# Mutating a minibinder against an HI0074 family subunit

The target was the HI0074 family nucleotidyltransferase substrate-binding subunit from a Bdellovibrionales bacterium.

Target sequence: MAKVSLIEYEKALSTLNESLELYRNSGSGSVEQRAFRDTCIQRFEFCVELAWKVSKKVMGTGSTAPKMVIREMAQNNFIDNPQLWLSFVDARNKSSHTYDEDIAAEVFTVVKMFPQEGVRLLESLKAR

Starting binder: KKKKKKIIAKLVRIINRITRFLFHYYTPHNDDGDDDDDDDDAFIALLLDFQQIFFPFLSQILQ

Structure prediction before any mutation:
């Protein structure tokens, strides 16, 4: 079965965690902390994109809309909290507007919630 | 020390801007139905690999 590679998704998760650590180790309010926050947001975008796309391949579904794939992921028990995952898609869509500080801060609160959920998905996909 | 941190911040911002531009240019979220998801995954992984070339040097510069 399934030659669906999880390597790219797993790498994206690893890089997000790396950038979150760089963010946490940066001085509060520093210029480098803002740069690392932008990195975190960008890597989160990659994680969200890869998460639903790799899940689509594992499920063999023809759905092409991210939110439809997420609902199918919940129906197939790959995720427990579809509403949170829908909010990940919403945050990903806002990420092109993170030049606005208020939007960046809003998106970043969502970004910090992704690693735990992203790892749970990875584990569910590997179990299949 | 302050100078190194400002340089690192500028480099990170440049790398992020280039990466974001390439990502949105290459993966425009079309719904052709017959899109090639494997190409998207590989391209994203390549962008991440490109960024990670610089991250070991960040640790050295921040010292």
């Amino acid at each position: 079965m399934a030659k669906v590679s999880l390597i790219e998704y797993e790498k994206a998760l690893s890089t997000l965690n790396e950038s979150l650590e760089l963010y946490r180790n940066s001085g509060s309010g520093s210029v480098e902390q803002r740069a690392f926050r932008d990195t975190c947001i960008q890597r989160f975008e990659f994680c969200v994109e890869l998460a639903w796309k790799v899940s689509k391949k594992v499920m063999g579904t023809g759905s092409t809309a991210p939110k439809m794939v997420i609902r199918e992921m919940a129906q197939n028990n790959f995720i427990d909290n579809p509403q949170l995952w829908l909010s990940f898609v919403d945050a990903r869509n806002k990420s092109s507007h993170t030049y606005d500080e208020d939007i960046a801060a809003e998106v970043f609160t969502v970004v910090k919630m992704f690693p735990q959920e992203g790892v749970r998905l990875l584990e569910s996909l590997k179990a299949r | 020390k302050k100078k190194k941190k400002k340089i690192i911040a500028k480099l990170v911002r440049i790398i992020n801007r280039i990466t974001r531009f390439l990502f949105h240019y290459y993966t425009p979220h079309n719904d052709d139905g017959d899109d090639d998801d494997d190409d998207d995954d590989a391209f994203i992984a390549l962008l991440l690999d490109f960024q990670q070339i610089f991250f070991p040097f960040l640790s050295q510069i921040l010292q």

All structures and binding changes here were computed, and none was measured.

Step 1. The complex with the binder bearing R13V+D41Y was predicted to be about as tight as with the parent, our starting design. R13 had only grazed the target, while D41, on the binder's second helix, lay against target E8 and L50 and paired with K57. The variant could not be placed reliably, so its contacts were unknown. We kept the parent.

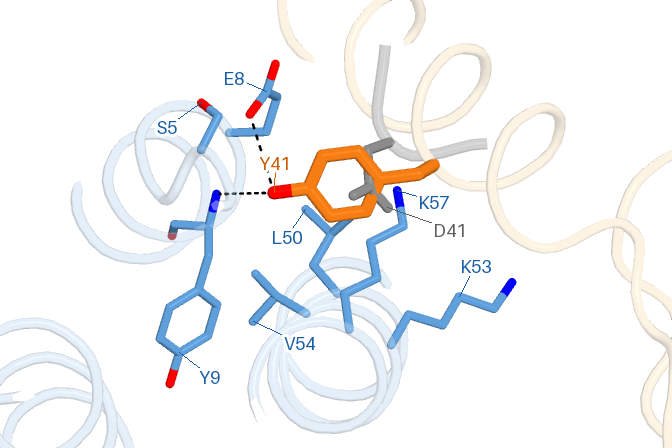
D41Y near target E8, L50 and K57, with the old side chain gray, the new one orange and target residues blue. Throughout, dashed lines are the polar contacts of just the one model drawn; the text goes by what most predictions agree on, which may be fewer bonds.

Step 2. The K10A variant's interaction kept roughly the parent's predicted strength. K10, on the binder's first helix, had no lasting contact with the target, so there was presumably little to lose. The variant's placement was uncertain, and the parent stayed.

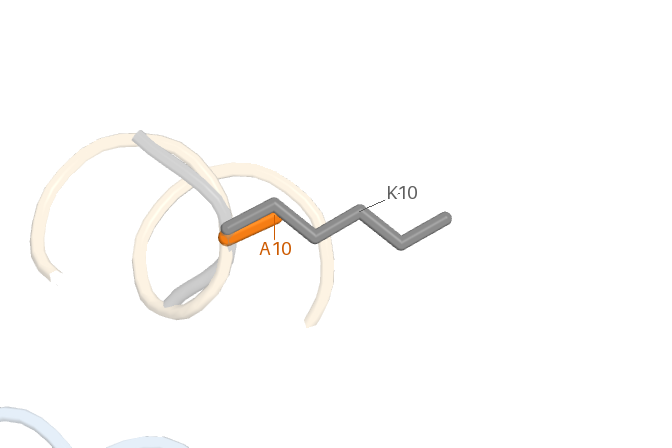
K10A, with no target residue near enough to draw.

Step 3. With D40S, the modelled complex seemed about as tightly bound. D40, in the loop between the binder's helices, had formed a salt bridge with target K53. Serine cannot form one, so the bridge may have been dispensable, though the new pose was unreliable. We left the mutation behind.

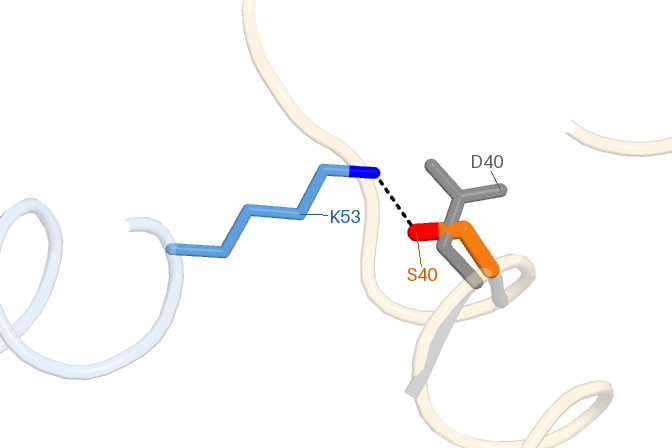
D40S beside target K53.

Step 4. For K5R+D37Q, the computed complex was likely no different in strength from the parent's. On the first helix, R5 kept the lysine's packing against target E32 and added a salt bridge to it. In the loop, Q37 gave up the aspartate's contacts with target K56 and K57. Gain and loss may have cancelled, and neither mutation was kept.

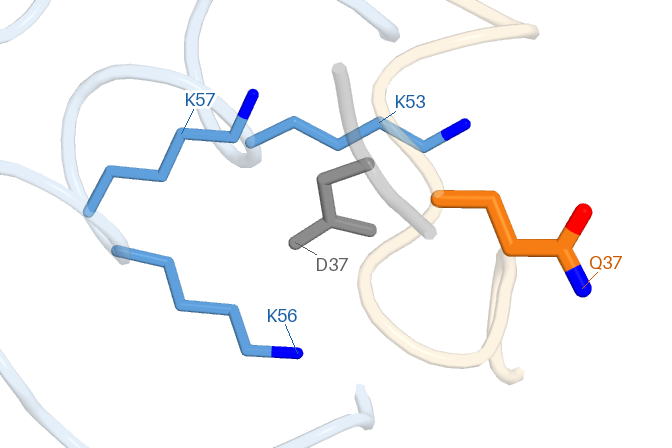
D37Q near target K53, K56 and K57.

Step 5. The interaction made by N16D+F55M lost predicted strength against the parent. N16, on the first helix, had hydrogen-bonded to target D38, T39 and the backbone of A35. F55, on the second, had rested on target E18, L22, T39 and R43. An aspartate beside target D38 could be repelled, but with two mutations and no trustworthy pose, that remained a guess. We dropped the pair.

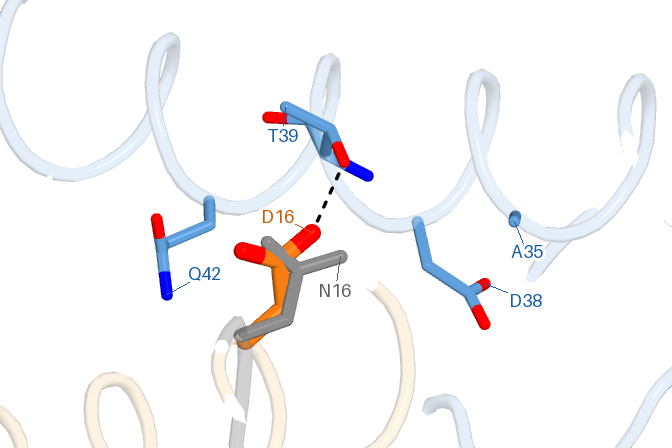
N16D among target A35, D38, T39 and Q42.

Step 6. With D41A, the modelled complex seemed more tightly bound. Alanine still touched target E8 but gave up L50 and the salt bridge to K57, while binder D37 gained contact with target K53. Removing an acid from beside target E8 plausibly outweighed the lost bridge. Tyrosine had also removed that charge in step 1, but was bulky and came with another mutation. D41A became the parent.

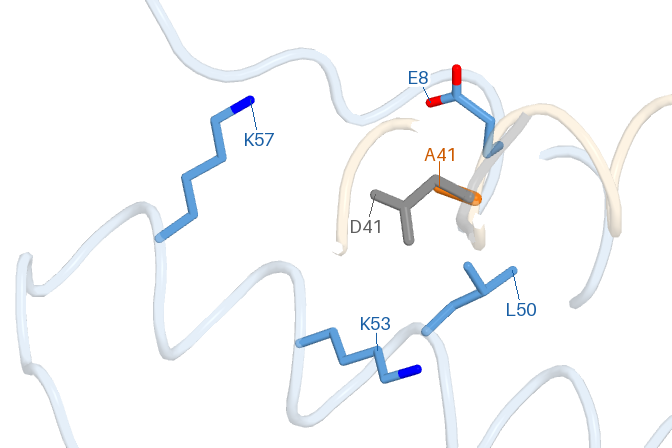
D41A near target E8, L50, K53 and K57.

Step 7. The complex bearing A45S+Q52S was predicted to be about as tight as the parent's. On the second helix, S45 stayed against target E8 and added a hydrogen bond to K11, while the short S52 lost glutamine's hydrogen bond to target E18. This looked like an even trade, and we kept the parent.

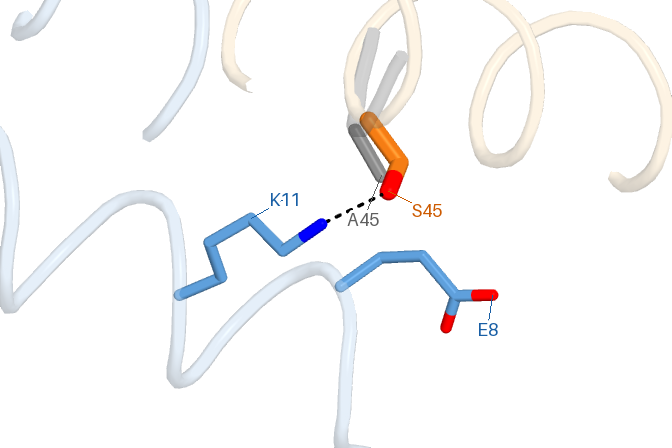
A45S beside target E8 and K11.

Step 8. The L48M+F55A variant's interaction was computed to be weaker than the parent's. L48, midway along the second helix, had nestled against target K11, A12, T15, R43 and F46, and F55 had covered L22 and R43. Flexible methionine and small alanine may have filled those surfaces less well, but the pose was doubtful and the two effects were inseparable. Both were discarded.

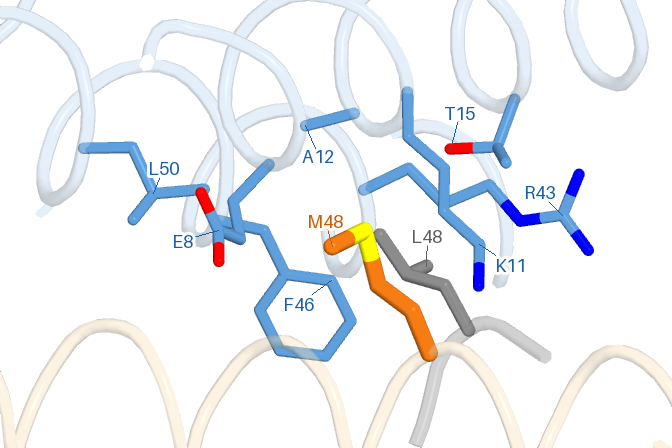
L48M among target K11, A12, T15, R43 and F46.

Step 9. With A41V, the modelled complex seemed just as tightly bound. Valine kept the contact with target E8 and reached L50, while binder Q52 lost its hydrogen bond to target E18. Position 41 apparently accepted either small, uncharged side chain, and alanine stayed.

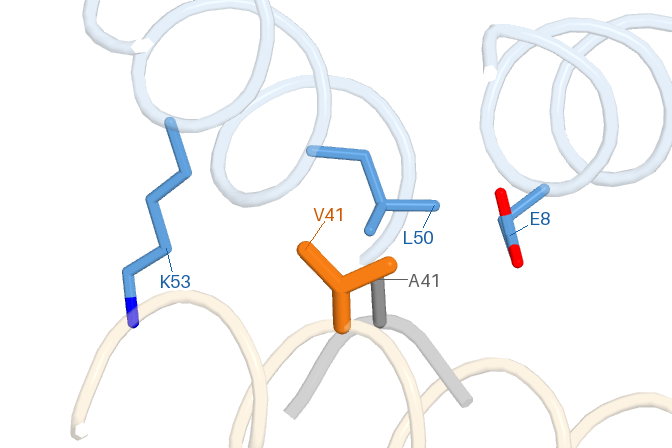
A41V near target E8, L50 and K53.

Step 10. The complex with the binder bearing F23Y was predicted to be tighter than with the parent. Both rings, on the first helix, lay against target F46, and the only other contact change was the loss of binder Q52's hydrogen bond to target E18. The contacts did not explain the gain, although a hydroxyl might suit the nearby target E49. We carried F23Y forward.

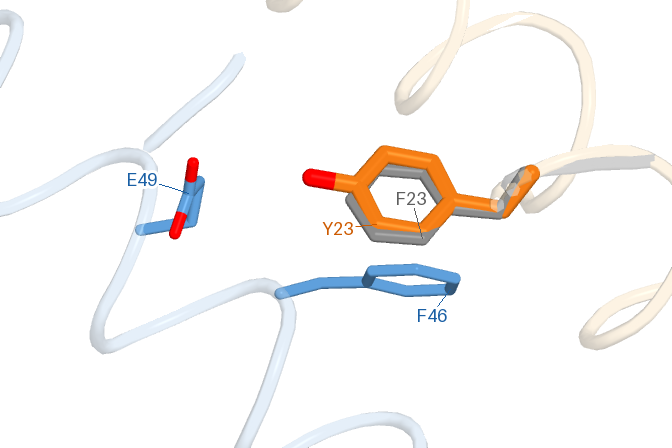
F23Y beside target F46 and E49.

Step 11. The R20E variant kept about the parent's predicted binding strength. R20, on the first helix, had formed a salt bridge with target D38, whereas glutamate merely brushed Q42. Even reversing the charge made little difference, suggesting that this bridge contributed little. Arginine stayed.

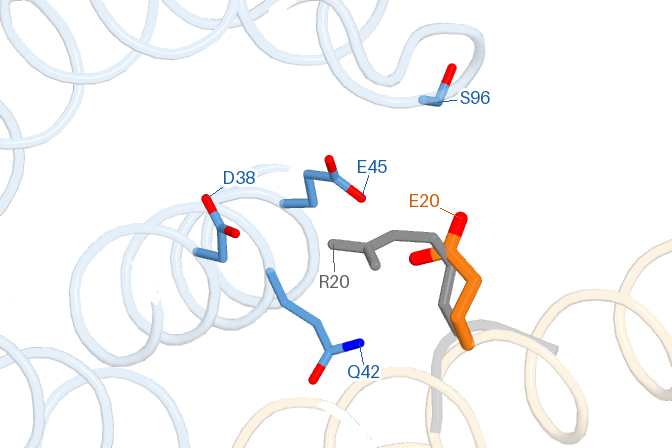
R20E near target D38, Q42, E45 and S96.

Step 12. With T19V+Q63S, the modelled complex seemed more loosely bound. On the first helix, valine sat against target Q42 and F46 as threonine had, and neither residue at the binder's C-terminus held a steady contact. The contacts left the loss unexplained, though threonine's hydroxyl may suit the polar Q42. We kept the parent.

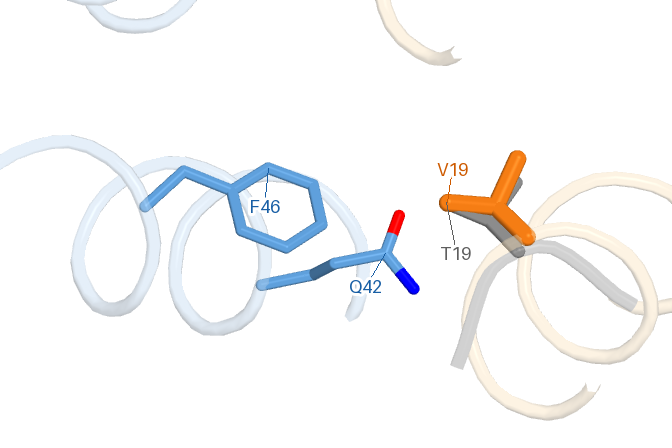
T19V against target Q42 and F46.

Step 13. The computed complex bearing K5I+D37E was likely looser than the parent's. I5 still touched target E32 but could not keep the salt bridge that lysine made in this parent. The loop's E37 preserved the bridge to target K56, and binder L62 lost contact with target F36. The missing charge at position 5 was a plausible but unisolated cause, and neither mutation was kept.

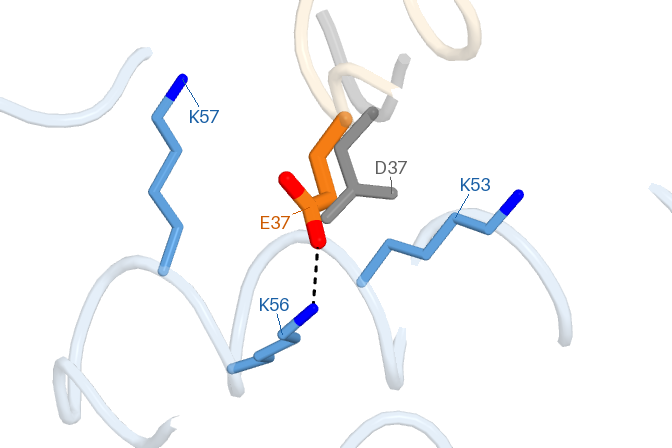
D37E near target K53, K56 and K57.

Step 14. The interaction made by N16L+D38V gained predicted strength over the parent. Leucine traded asparagine's side-chain hydrogen bonds for packing against target D38, T39 and Q42. In the binder's loop, V38 lost the salt bridge to target K57, but its neighbor D39 took it over. Binder R13 also gained a bridge to target D38. The broken polar contacts thus seemed replaceable, and the pair became the parent with the credit undivided.

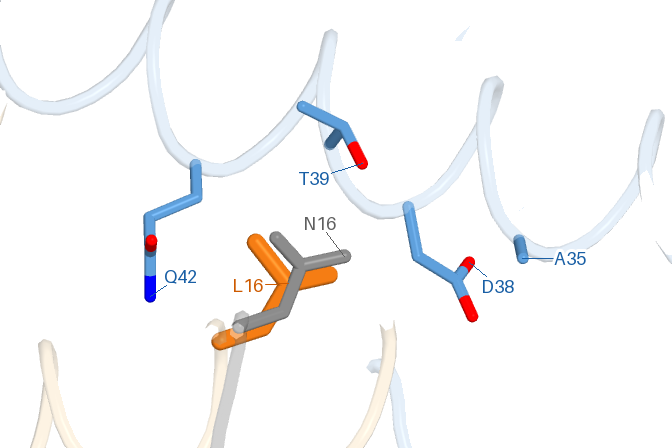
N16L among target A35, D38, T39 and Q42.

Step 15. With D40E, the modelled complex seemed just as tightly bound. The longer loop residue kept the salt bridge to target K53 and added packing there, but remained near the like charge of target E49. That unchanged balance of attraction and repulsion may explain the result. We retained D40.

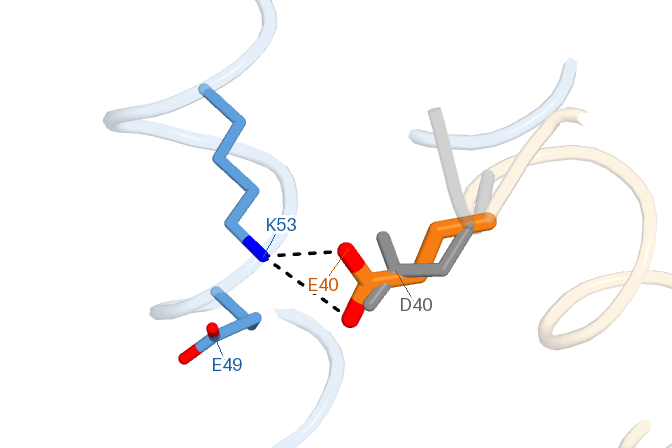
D40E near target E49 and K53.

Step 16. The complex bearing L16A+F55M was predicted to be tighter than the parent's. Both positions touched less: A16 met only target Q42, and M55 skimmed T39 and R43, where phenylalanine had leaned on T39. Meanwhile, binder R13 gained packing on target A35 and a salt bridge to E101. Less bulk may have let the first helix settle differently. F55M had also been in the weaker pair of step 5, so its own effect remained unclear. We carried both forward.

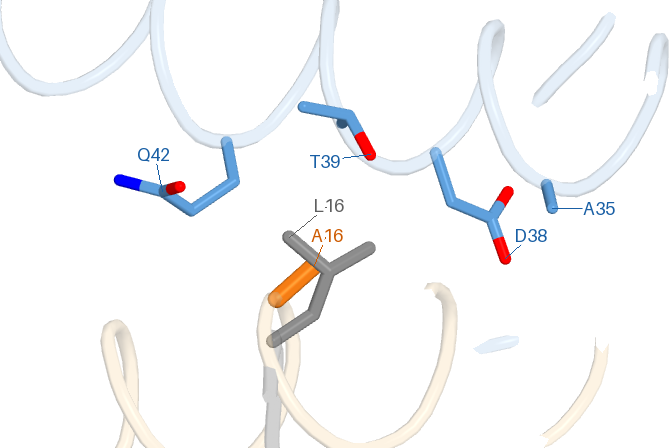
L16A near target A35, D38, T39 and Q42.

Step 17. The R13K+T19V variant's interaction was computed to be far weaker than the parent's. K13 kept the contacts with target A35 and D38 but lost E101, which arginine's longer, broader side chain had reached. V19 again lay against target Q42 and F46, while binder Q52 lost its hydrogen bonds to target E18 and R43. The lost bridge probably mattered, but T19V had also been in the weaker pair of step 12, so either could be responsible. The parent stayed.

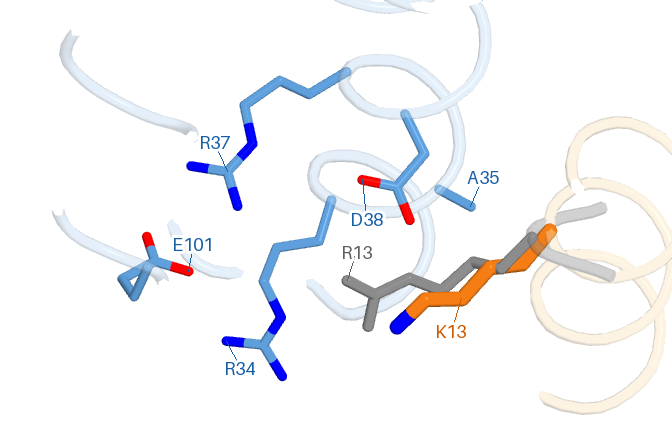
R13K near target R34, A35, R37, D38 and E101.

The best design was the one from step 16. It carried N16A, F23Y, D38V, D41A and F55M, had a confidently modelled interface, and was predicted to bind far better than the start.

Final binder: KKKKKKIIAKLVRIIARITRFLYHYYTPHNDDGDDDDVDDAAFIALLLDFQQIFMPFLSQILQ

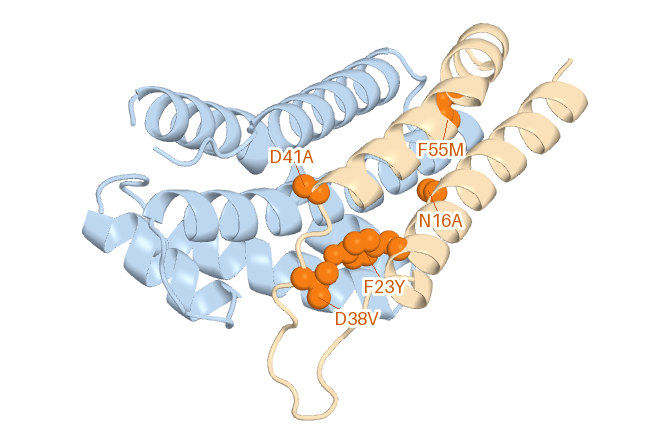
The final complex, with the target pale blue, the binder pale orange and side chains that differ from the start as orange spheres.

So what did this target want? The predictions favored a core around target F46, formed by binder T19, Y23, I44, L47 and L48. Tyrosine beat phenylalanine at 23, and in the final model it hydrogen-bonded to target E49. At 41, beside target E8, they favored a small, uncharged side chain. Position 16 also did best with alanine, though only in a paired change.

Around that core, the favored design set binder K5 against target E32, and binder R13 against target D38 and E101. R13 seemed to matter only once it reached those acids. Loop acids faced target K53 and K57, although individual bridges there looked replaceable, and binder Q51 and Q52 both hydrogen-bonded to target R43.

The predictions argued against an aspartate at 41. More tentatively, since the evidence came from pairs, they disfavored an acid at 16, valine at 19, isoleucine at 5, lysine in place of R13, and changing L48 while cutting position 55 to alanine.